# Editing a minibinder against a bacterial protein-tyrosine-phosphatase

The target, a bacterial protein-tyrosine-phosphatase: MGKDLVGDCRVVDIHCHLLPDMDDGARSWEESLKMARIASESGINTVVATPHWIQGTVWEPNPDVVRKKVSELNELLCKNCIPLSVFPGMEIGISENVVELVSSGRVLTLAEGRYVLVEVPFFSLPVGIEEVVYRLVDRGFFPILAHPERSRDIQKNPKRICDLVDNGALIQITAGSLCGCFGGKAKKCALELIELDAVHIVASDAHSSDKRPPLLSKAMDIVKRIKGIEYTNRLLLNASRCLG

The starting binder: METPEERRERRKRLLRQARNALLHIANRAEDQIQGGDDERAEPNLKQLRRLLESVIEIVEEARR

Computed backbone of the complex, before any changes:
Amino acid sequence: MGKDLVGDCRVVDIHCHLLPDMDDGARSWEESLKMARIASESGINTVVATPHWIQGTVWEPNPDVVRKKVSELNELLCKNCIPLSVFPGMEIGISENVVELVSSGRVLTLAEGRYVLVEVPFFSLPVGIEEVVYRLVDRGFFPILAHPERSRDIQKNPKRICDLVDNGALIQITAGSLCGCFGGKAKKCALELIELDAVHIVASDAHSSDKRPPLLSKAMDIVKRIKGIEYTNRLLLNASRCLG
Amino acid sequence: METPEERRERRKRLLRQARNALLHIANRAEDQIQGGDDERAEPNLKQLRRLLESVIEIVEEARR
């Protein structure tokens, strides 16, 4: 992957659940370090840590806790000679008040910039998702919709994503979907979204060191074979822009 | 003392909250099952069952 890319292009994974004891991702600092080493050895330079923030559940972490754990992880990475940088962020469960949550600082943007990672539900798109996208854009944010290829509504009608993109949404598909790890429907939908020119970012959405590791390389090789190196480099550039 | 209308509105709120919780927990379990992590999904599936039982109790009490 890195050999075919522009030399200054960073390999950034914007969607990774590698902080310990935050959600259904990493279970311990030991697992966090294993995930980080896997990411680094496979060519990833930078990760945005995106624990879940879901209104009304036990997963409503304080931003300061996320920042502190990111700082602690970076210190551990340095001590263990793992050449990876980690930035704070969140994967925010979609709700009608996401704009207020972001504006008030109750939730984190990616790398404390203007990009907002919003989780698309797997069973159906919520009524009003277009309004959420519009309001975020109107406030000067860049909404990134996570893994819509895994949504049954999008799988049934991938063209629905084009209306959201036209309204300013960026689309992140999961590397594992391209590789078939989430089933044939997700893989087919991911490829259809690429064909529609609707995909902006590929990210791991990693949750563990064993079953869902932070890997991008196989997915990016698939993209390169289908769309060529210029398109692939644009996906990498888009991900690096989320850092500021 | 809660009026009949106040009781009806409280039950509507509780059912809406339970629906939202059920959807979020189901979404977590689906993600984990799709990703091959059935062990991480198991607590969410148990919680789904408990929440569904609570919804049934709310509806049954409304019939009294």

All structures and binding effects here were computed rather than measured, and these predictions could be mistaken.

## Trial 1: Glu30Lys and Asp37Glu

In simulations of the complex, the Glu30Lys and Asp37Glu variant was predicted to bind about as favorably as the starting design, which remained the current lead. Binder Lys30 gave up a salt bridge to target Arg152 but still lay against target Phe122 and Phe123, suggesting that packing mattered more than charge here. Binder Glu37 stayed against target Lys211 and hydrogen-bonded to Ser208, but approached the target's like-charged Asp210.

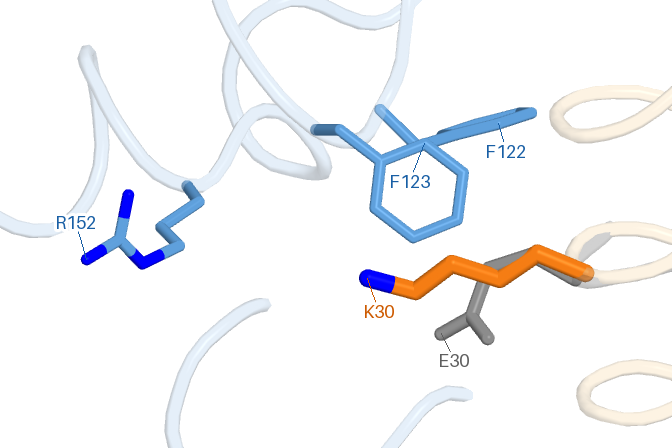
Glu30Lys beside target Phe122, Phe123 and Arg152, with the old side chain gray, the new one orange and target residues blue. Only one of the repeated predictions is pictured each time, with dashes for its possible hydrogen bonds; the text counts only contacts that most of the models share.

## Trial 2: His24Glu and Asn27Ile

With His24Glu and Asn27Ile, the binder was predicted to grip more loosely than the current lead. Binder His24 had rested on target Ile54, while Asn27 had hydrogen-bonded to the backbone of target Phe122. Isoleucine's side chain cannot make that bond, but the variant could not be placed reliably, so the cause remained uncertain.

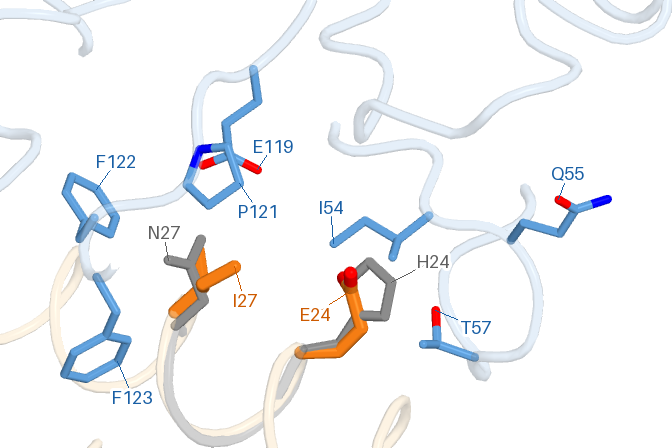
His24Glu and Asn27Ile overlaid on the earlier pose, near target Ile54, Glu119, Pro121 and Phe122.

## Trial 3: Asp31Phe and Gly35Gln

In the calculations, Asp31Phe with Gly35Gln appeared to compromise binding. Binder Asp31 had formed salt bridges with target Arg150 and Arg212, whereas Gly35 had only grazed the target. No dependable pose emerged, but removing an acid paired with two arginines was a plausible cost.

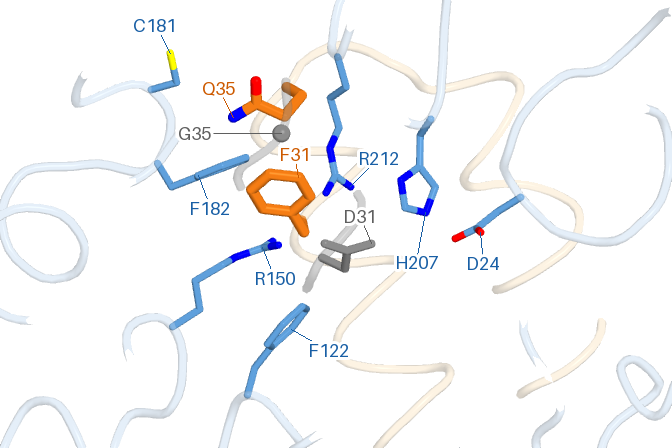
Asp31Phe and Gly35Gln near target Arg150, Phe182 and Arg212.

## Trial 4: Asn27Asp and Gln47His

Asn27Asp and Gln47His improved predicted affinity, and this variant became the current lead. Binder Asp27 kept asparagine's contacts with target Pro121 and Phe122. Binder Gln47 had lacked a stable partner, but His47 settled against target Thr57 and Val58, hydrogen-bonding to the latter's backbone. Elsewhere, binder Arg16 gained a salt bridge to target Glu96. The broader contact may have helped, though neither edit was tested alone.

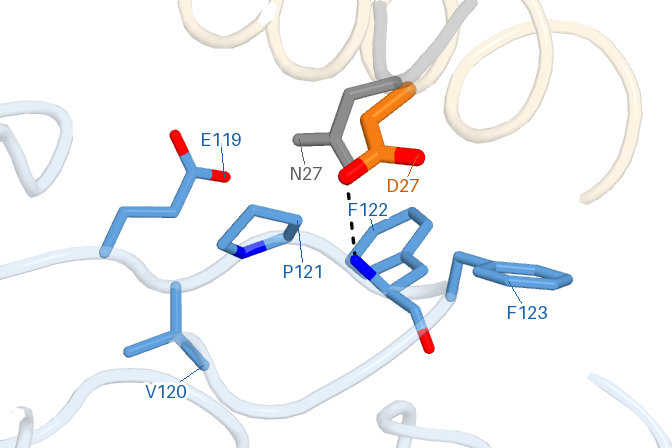
Asn27Asp beside the target stretch from Glu119 to Phe123.

## Trial 5: Gln34Glu and Gly35Arg

In this binder, Gln34Glu and Gly35Arg sharply reduced modelled binding. Binder Gln34 had hydrogen-bonded to target Arg150, and Gly35 had sat near the target's Lys211 and Arg212. Those positive charges might have repelled an incoming arginine, but there was no trustworthy pose to confirm it.

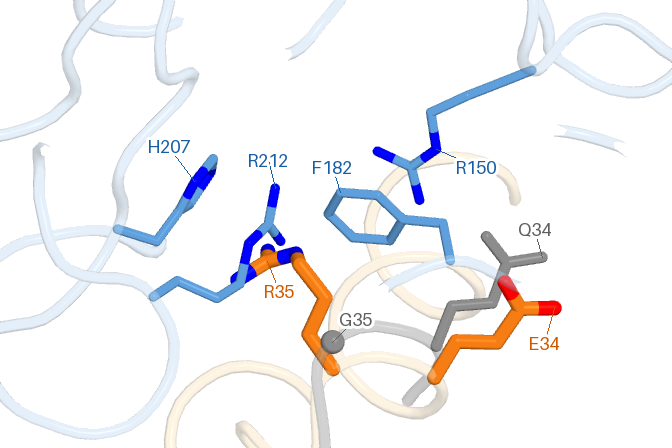
Gln34Glu and Gly35Arg overlaid on the earlier pose, near target Arg150, Phe182, His207 and Arg212.

## Trial 6: Ala21Met and Glu39Gln

For Ala21Met with Glu39Gln, the computed verdict on binding was strongly unfavorable. Binder Ala21 had fitted against target Gly56, and binder Glu39 had formed a salt bridge with target Arg27. Crowding by methionine or loss of the charge could have been responsible; the variant's placement was too uncertain to tell.

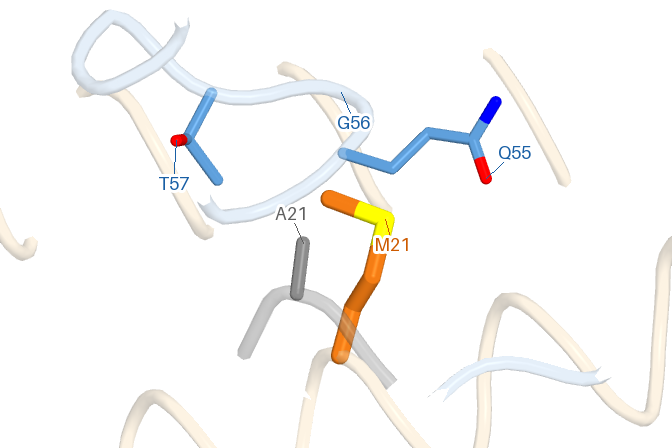
Ala21Met beside target Gln55, Gly56 and Thr57.

## Trial 7: Gly35Phe and Arg40His

In simulations, the Gly35Phe and Arg40His variant was predicted to bind far more favorably than the current lead and replaced it. Where glycine had offered almost no surface, binder Phe35 pressed against target Phe182 and Arg212. Binder His40 still touched target Arg27 without arginine's like charge, although it lost a salt bridge to target Glu31 and a hydrogen bond to the Gly25 backbone. Aromatic packing and reduced repulsion may both have contributed.

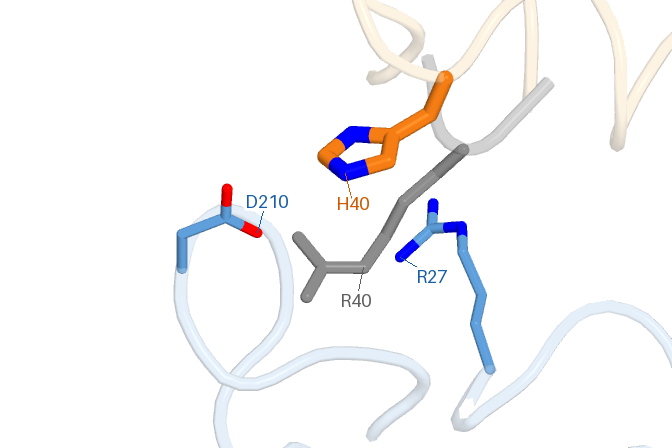
Arg40His near target Arg27 and Asp210, with the old binder overlaid on the new pose.

## Trial 8: Gln17Leu and Arg50Tyr

Once Gln17Leu and Arg50Tyr were made, the binder was expected to grip about as tightly as the current lead, which was retained. Binder Leu17 kept contact with target Gln55 and added Gly56, while binder Tyr50 only brushed target Val58, where arginine had packed. These small changes may have cancelled or mattered little.

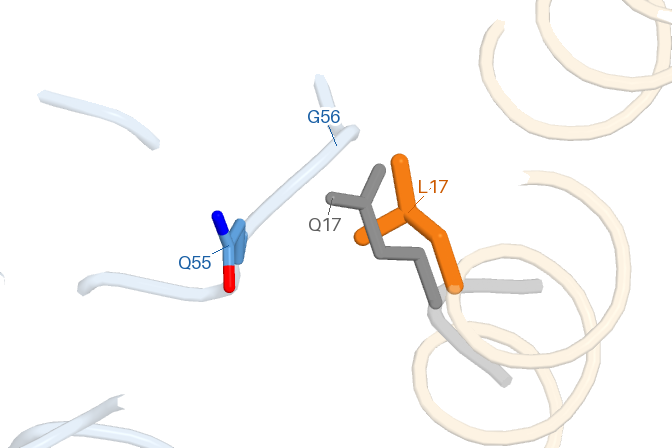
Gln17Leu beside target Gln55 and Gly56.

## Trial 9: Asp37Ala and Arg50His

By computation, Asp37Ala with Arg50His appeared neutral, and neither was kept. Binder Ala37 removed a negative charge near target Asp210 but found no lasting partner, and binder His50 largely withdrew from target Val58. Together with trials 1 and 8, this suggested that both positions were tolerant.

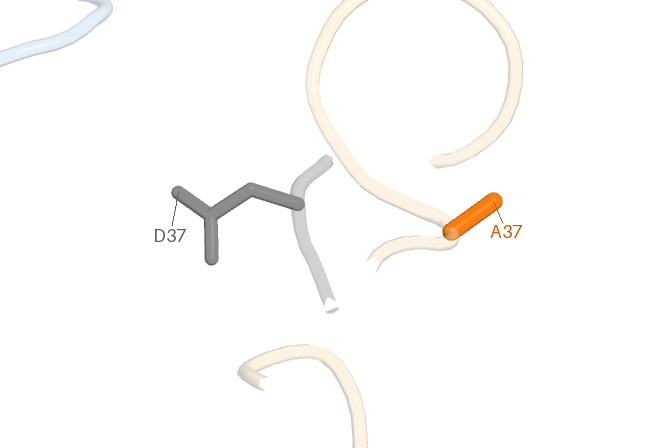
Asp37Ala with the old binder overlaid on the new pose and no target residue close enough to draw.

## Trial 10: Phe35Tyr and His40Arg

Phe35Tyr and His40Arg weakened predicted affinity relative to the current lead. Binder Tyr35 stayed on target Phe182 and hydrogen-bonded to its backbone, but lost the packing against target Arg212. Binder Arg40 bonded to the target's backbone and Glu31 again, yet brought positive charge back beside target Arg27. The added polar contacts apparently did not cover these costs.

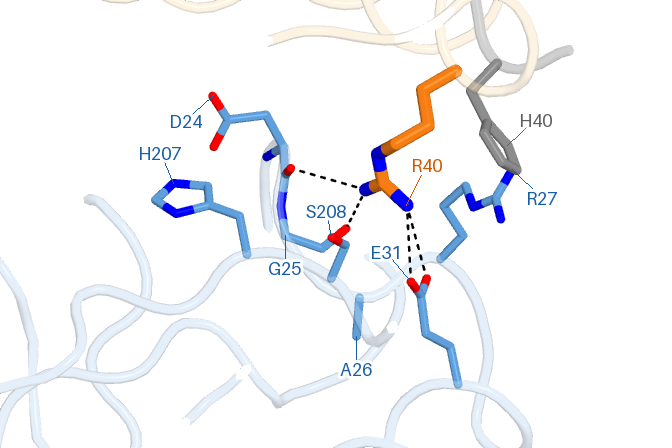
His40Arg among target Asp24, Gly25, Arg27 and Glu31.

## Trial 11: Glu30Val and Gln34Leu

In this binder, Glu30Val and Gln34Leu reduced computed binding. Binder Val30 still met target Phe122 and Phe123, while Leu34 kept glutamine's faint contact with target Arg150 but not Phe182. These contacts did little to explain the decline, though valine's poor fit to helices may have played a part.

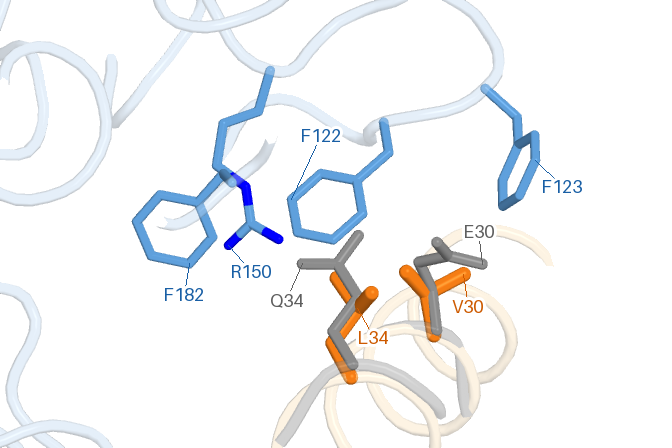
Glu30Val and Gln34Leu near target Phe122, Phe123, Arg150 and Phe182.

## Trial 12: Asn44Met and Ser54Thr

For Asn44Met with Ser54Thr, the predicted effect on binding was highly unfavorable. Binder Met44 reached target Asp24, whereas asparagine had only skimmed target Arg27. Binder Thr54 traded serine's packing against target Thr57 and hydrogen bond to the Val58 backbone for a bond to the Gly56 backbone. Binder His24 also lost packing against target Glu119 and Pro121, suggesting that the disturbance spread across the interface.

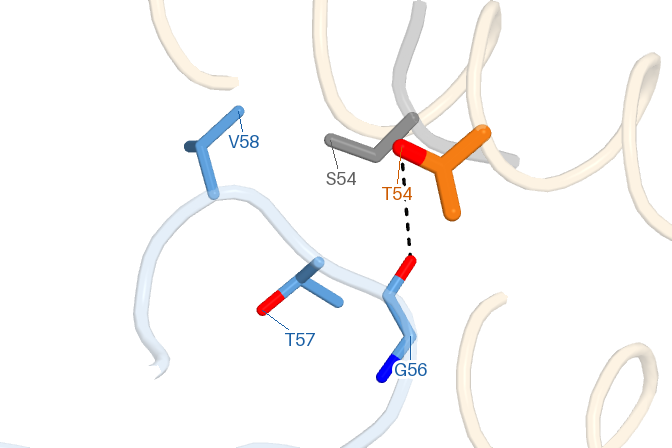
Ser54Thr beside target Gly56, Thr57 and Val58.

## Trial 13: Phe35Ser and His47Gln

In the simulated complex, the Phe35Ser and His47Gln variant was predicted to bind less favorably than the current lead. Binder Ser35 still touched target Arg212 but lost Phe182. In the current lead, binder His47 lay against target Asp23, Asp24 and Trp59; Gln47 retained only Trp59, with a hydrogen bond. Both edits removed a ring, and the lost packing probably outweighed the hydrogen bonds gained.

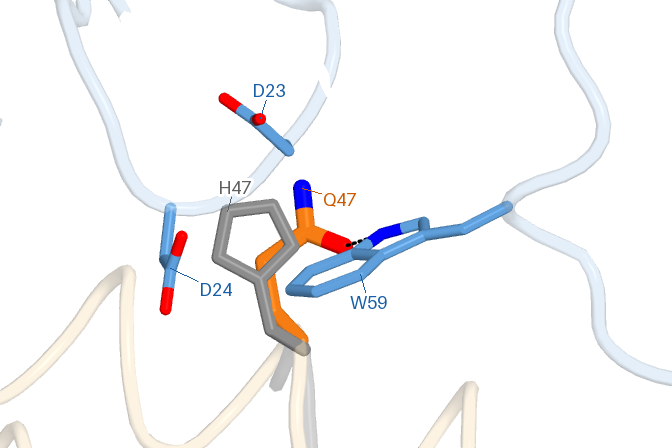
His47Gln near target Asp23, Asp24 and Trp59.

## Trial 14: Gln17Ile and His24Phe

With Gln17Ile and His24Phe, the binder was predicted to grip more tightly, and it became the current lead. Binder Ile17 touched target Gln55, as glutamine had. Binder Phe24 lost histidine's hydrogen bond to target Glu119, but kept its packing against the target's Ile54, Gly93, Glu119 and Pro121 and added Val120. This largely nonpolar patch plausibly suited phenylalanine, although the two edits were not separated.

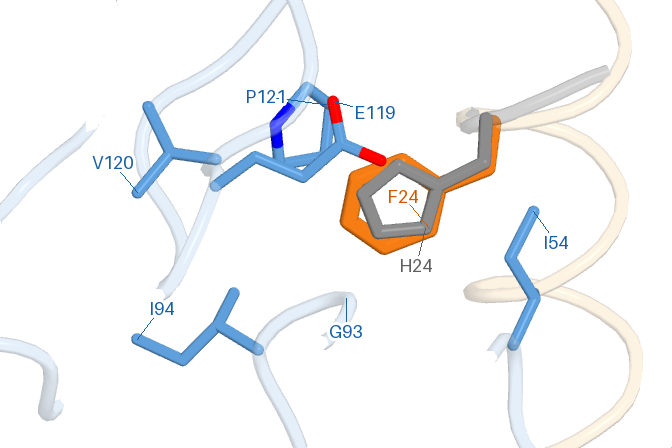
His24Phe among target Ile54, Gly93, Glu119, Val120 and Pro121.

## Trial 15: Ala21Thr and Gln32Tyr

In the calculations, Ala21Thr with Gln32Tyr appeared to compromise binding severely. Both original residues had touched the target only lightly. Binder Thr21 now hydrogen-bonded to the backbone of target Val58, and Tyr32 to target Asp24. However, the binder shifted, breaking the links from its Arg16 to target Glu96 and its Asn20 to target Ile94. The larger side chains may not have fitted the earlier pose.

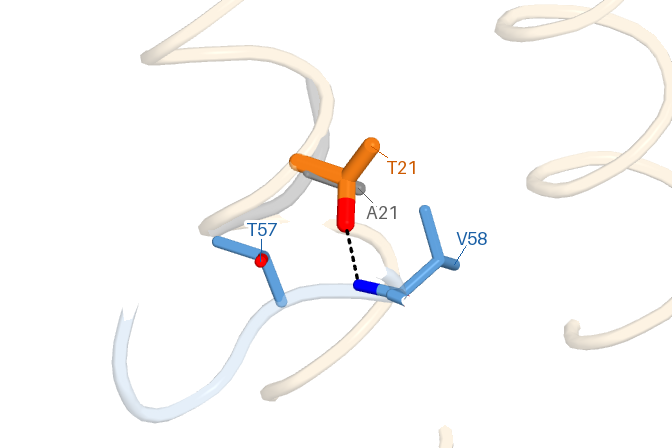
Ala21Thr near target Thr57 and Val58, with the old binder overlaid on the new pose.

## The final design and what the target favored

The best design came from trial 14 and carried Gln17Ile, His24Phe, Asn27Asp, Gly35Phe, Arg40His and Gln47His. Its predicted binding was far better than that of the starting design.

Its sequence: METPEERRERRKRLLRIARNALLFIADRAEDQIQFGDDEHAEPNLKHLRRLLESVIEIVEEARR

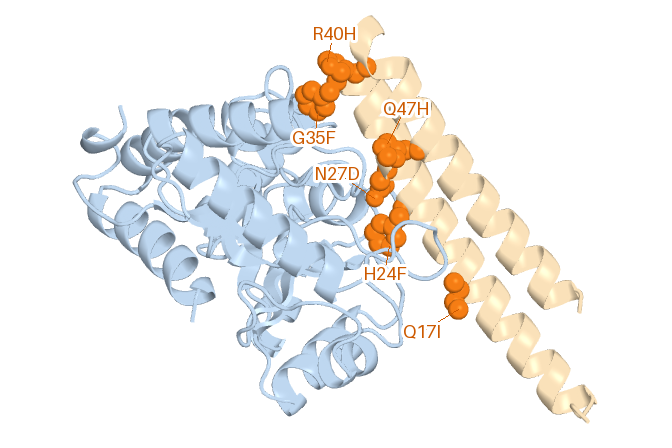
The final complex, with the target pale blue, the binder pale orange and side chains that differ from the start as orange spheres.

Because edits came in pairs, preferences at single positions remained inferences. The predictions favored phenylalanine at binder position 24, against target Ile54 and Pro121, and at 35, against target Phe182 and Arg212. They favored histidine at 40, beside target Arg27, and at 47, against target Asp23, Asp24 and Trp59. Polar support came from binder Asp31, paired with target Arg150 and Arg212, and from binder Asp27 and Ser54, which hydrogen-bonded to the target's backbone.

Binder positions 17, 37 and 50 tolerated change, and 30 accepted lysine. The predictions disfavored variants that enlarged binder Ala21 or Ser54, removed Asp31, replaced Phe35, or put arginine at 35 or 40 near the target's positive charges.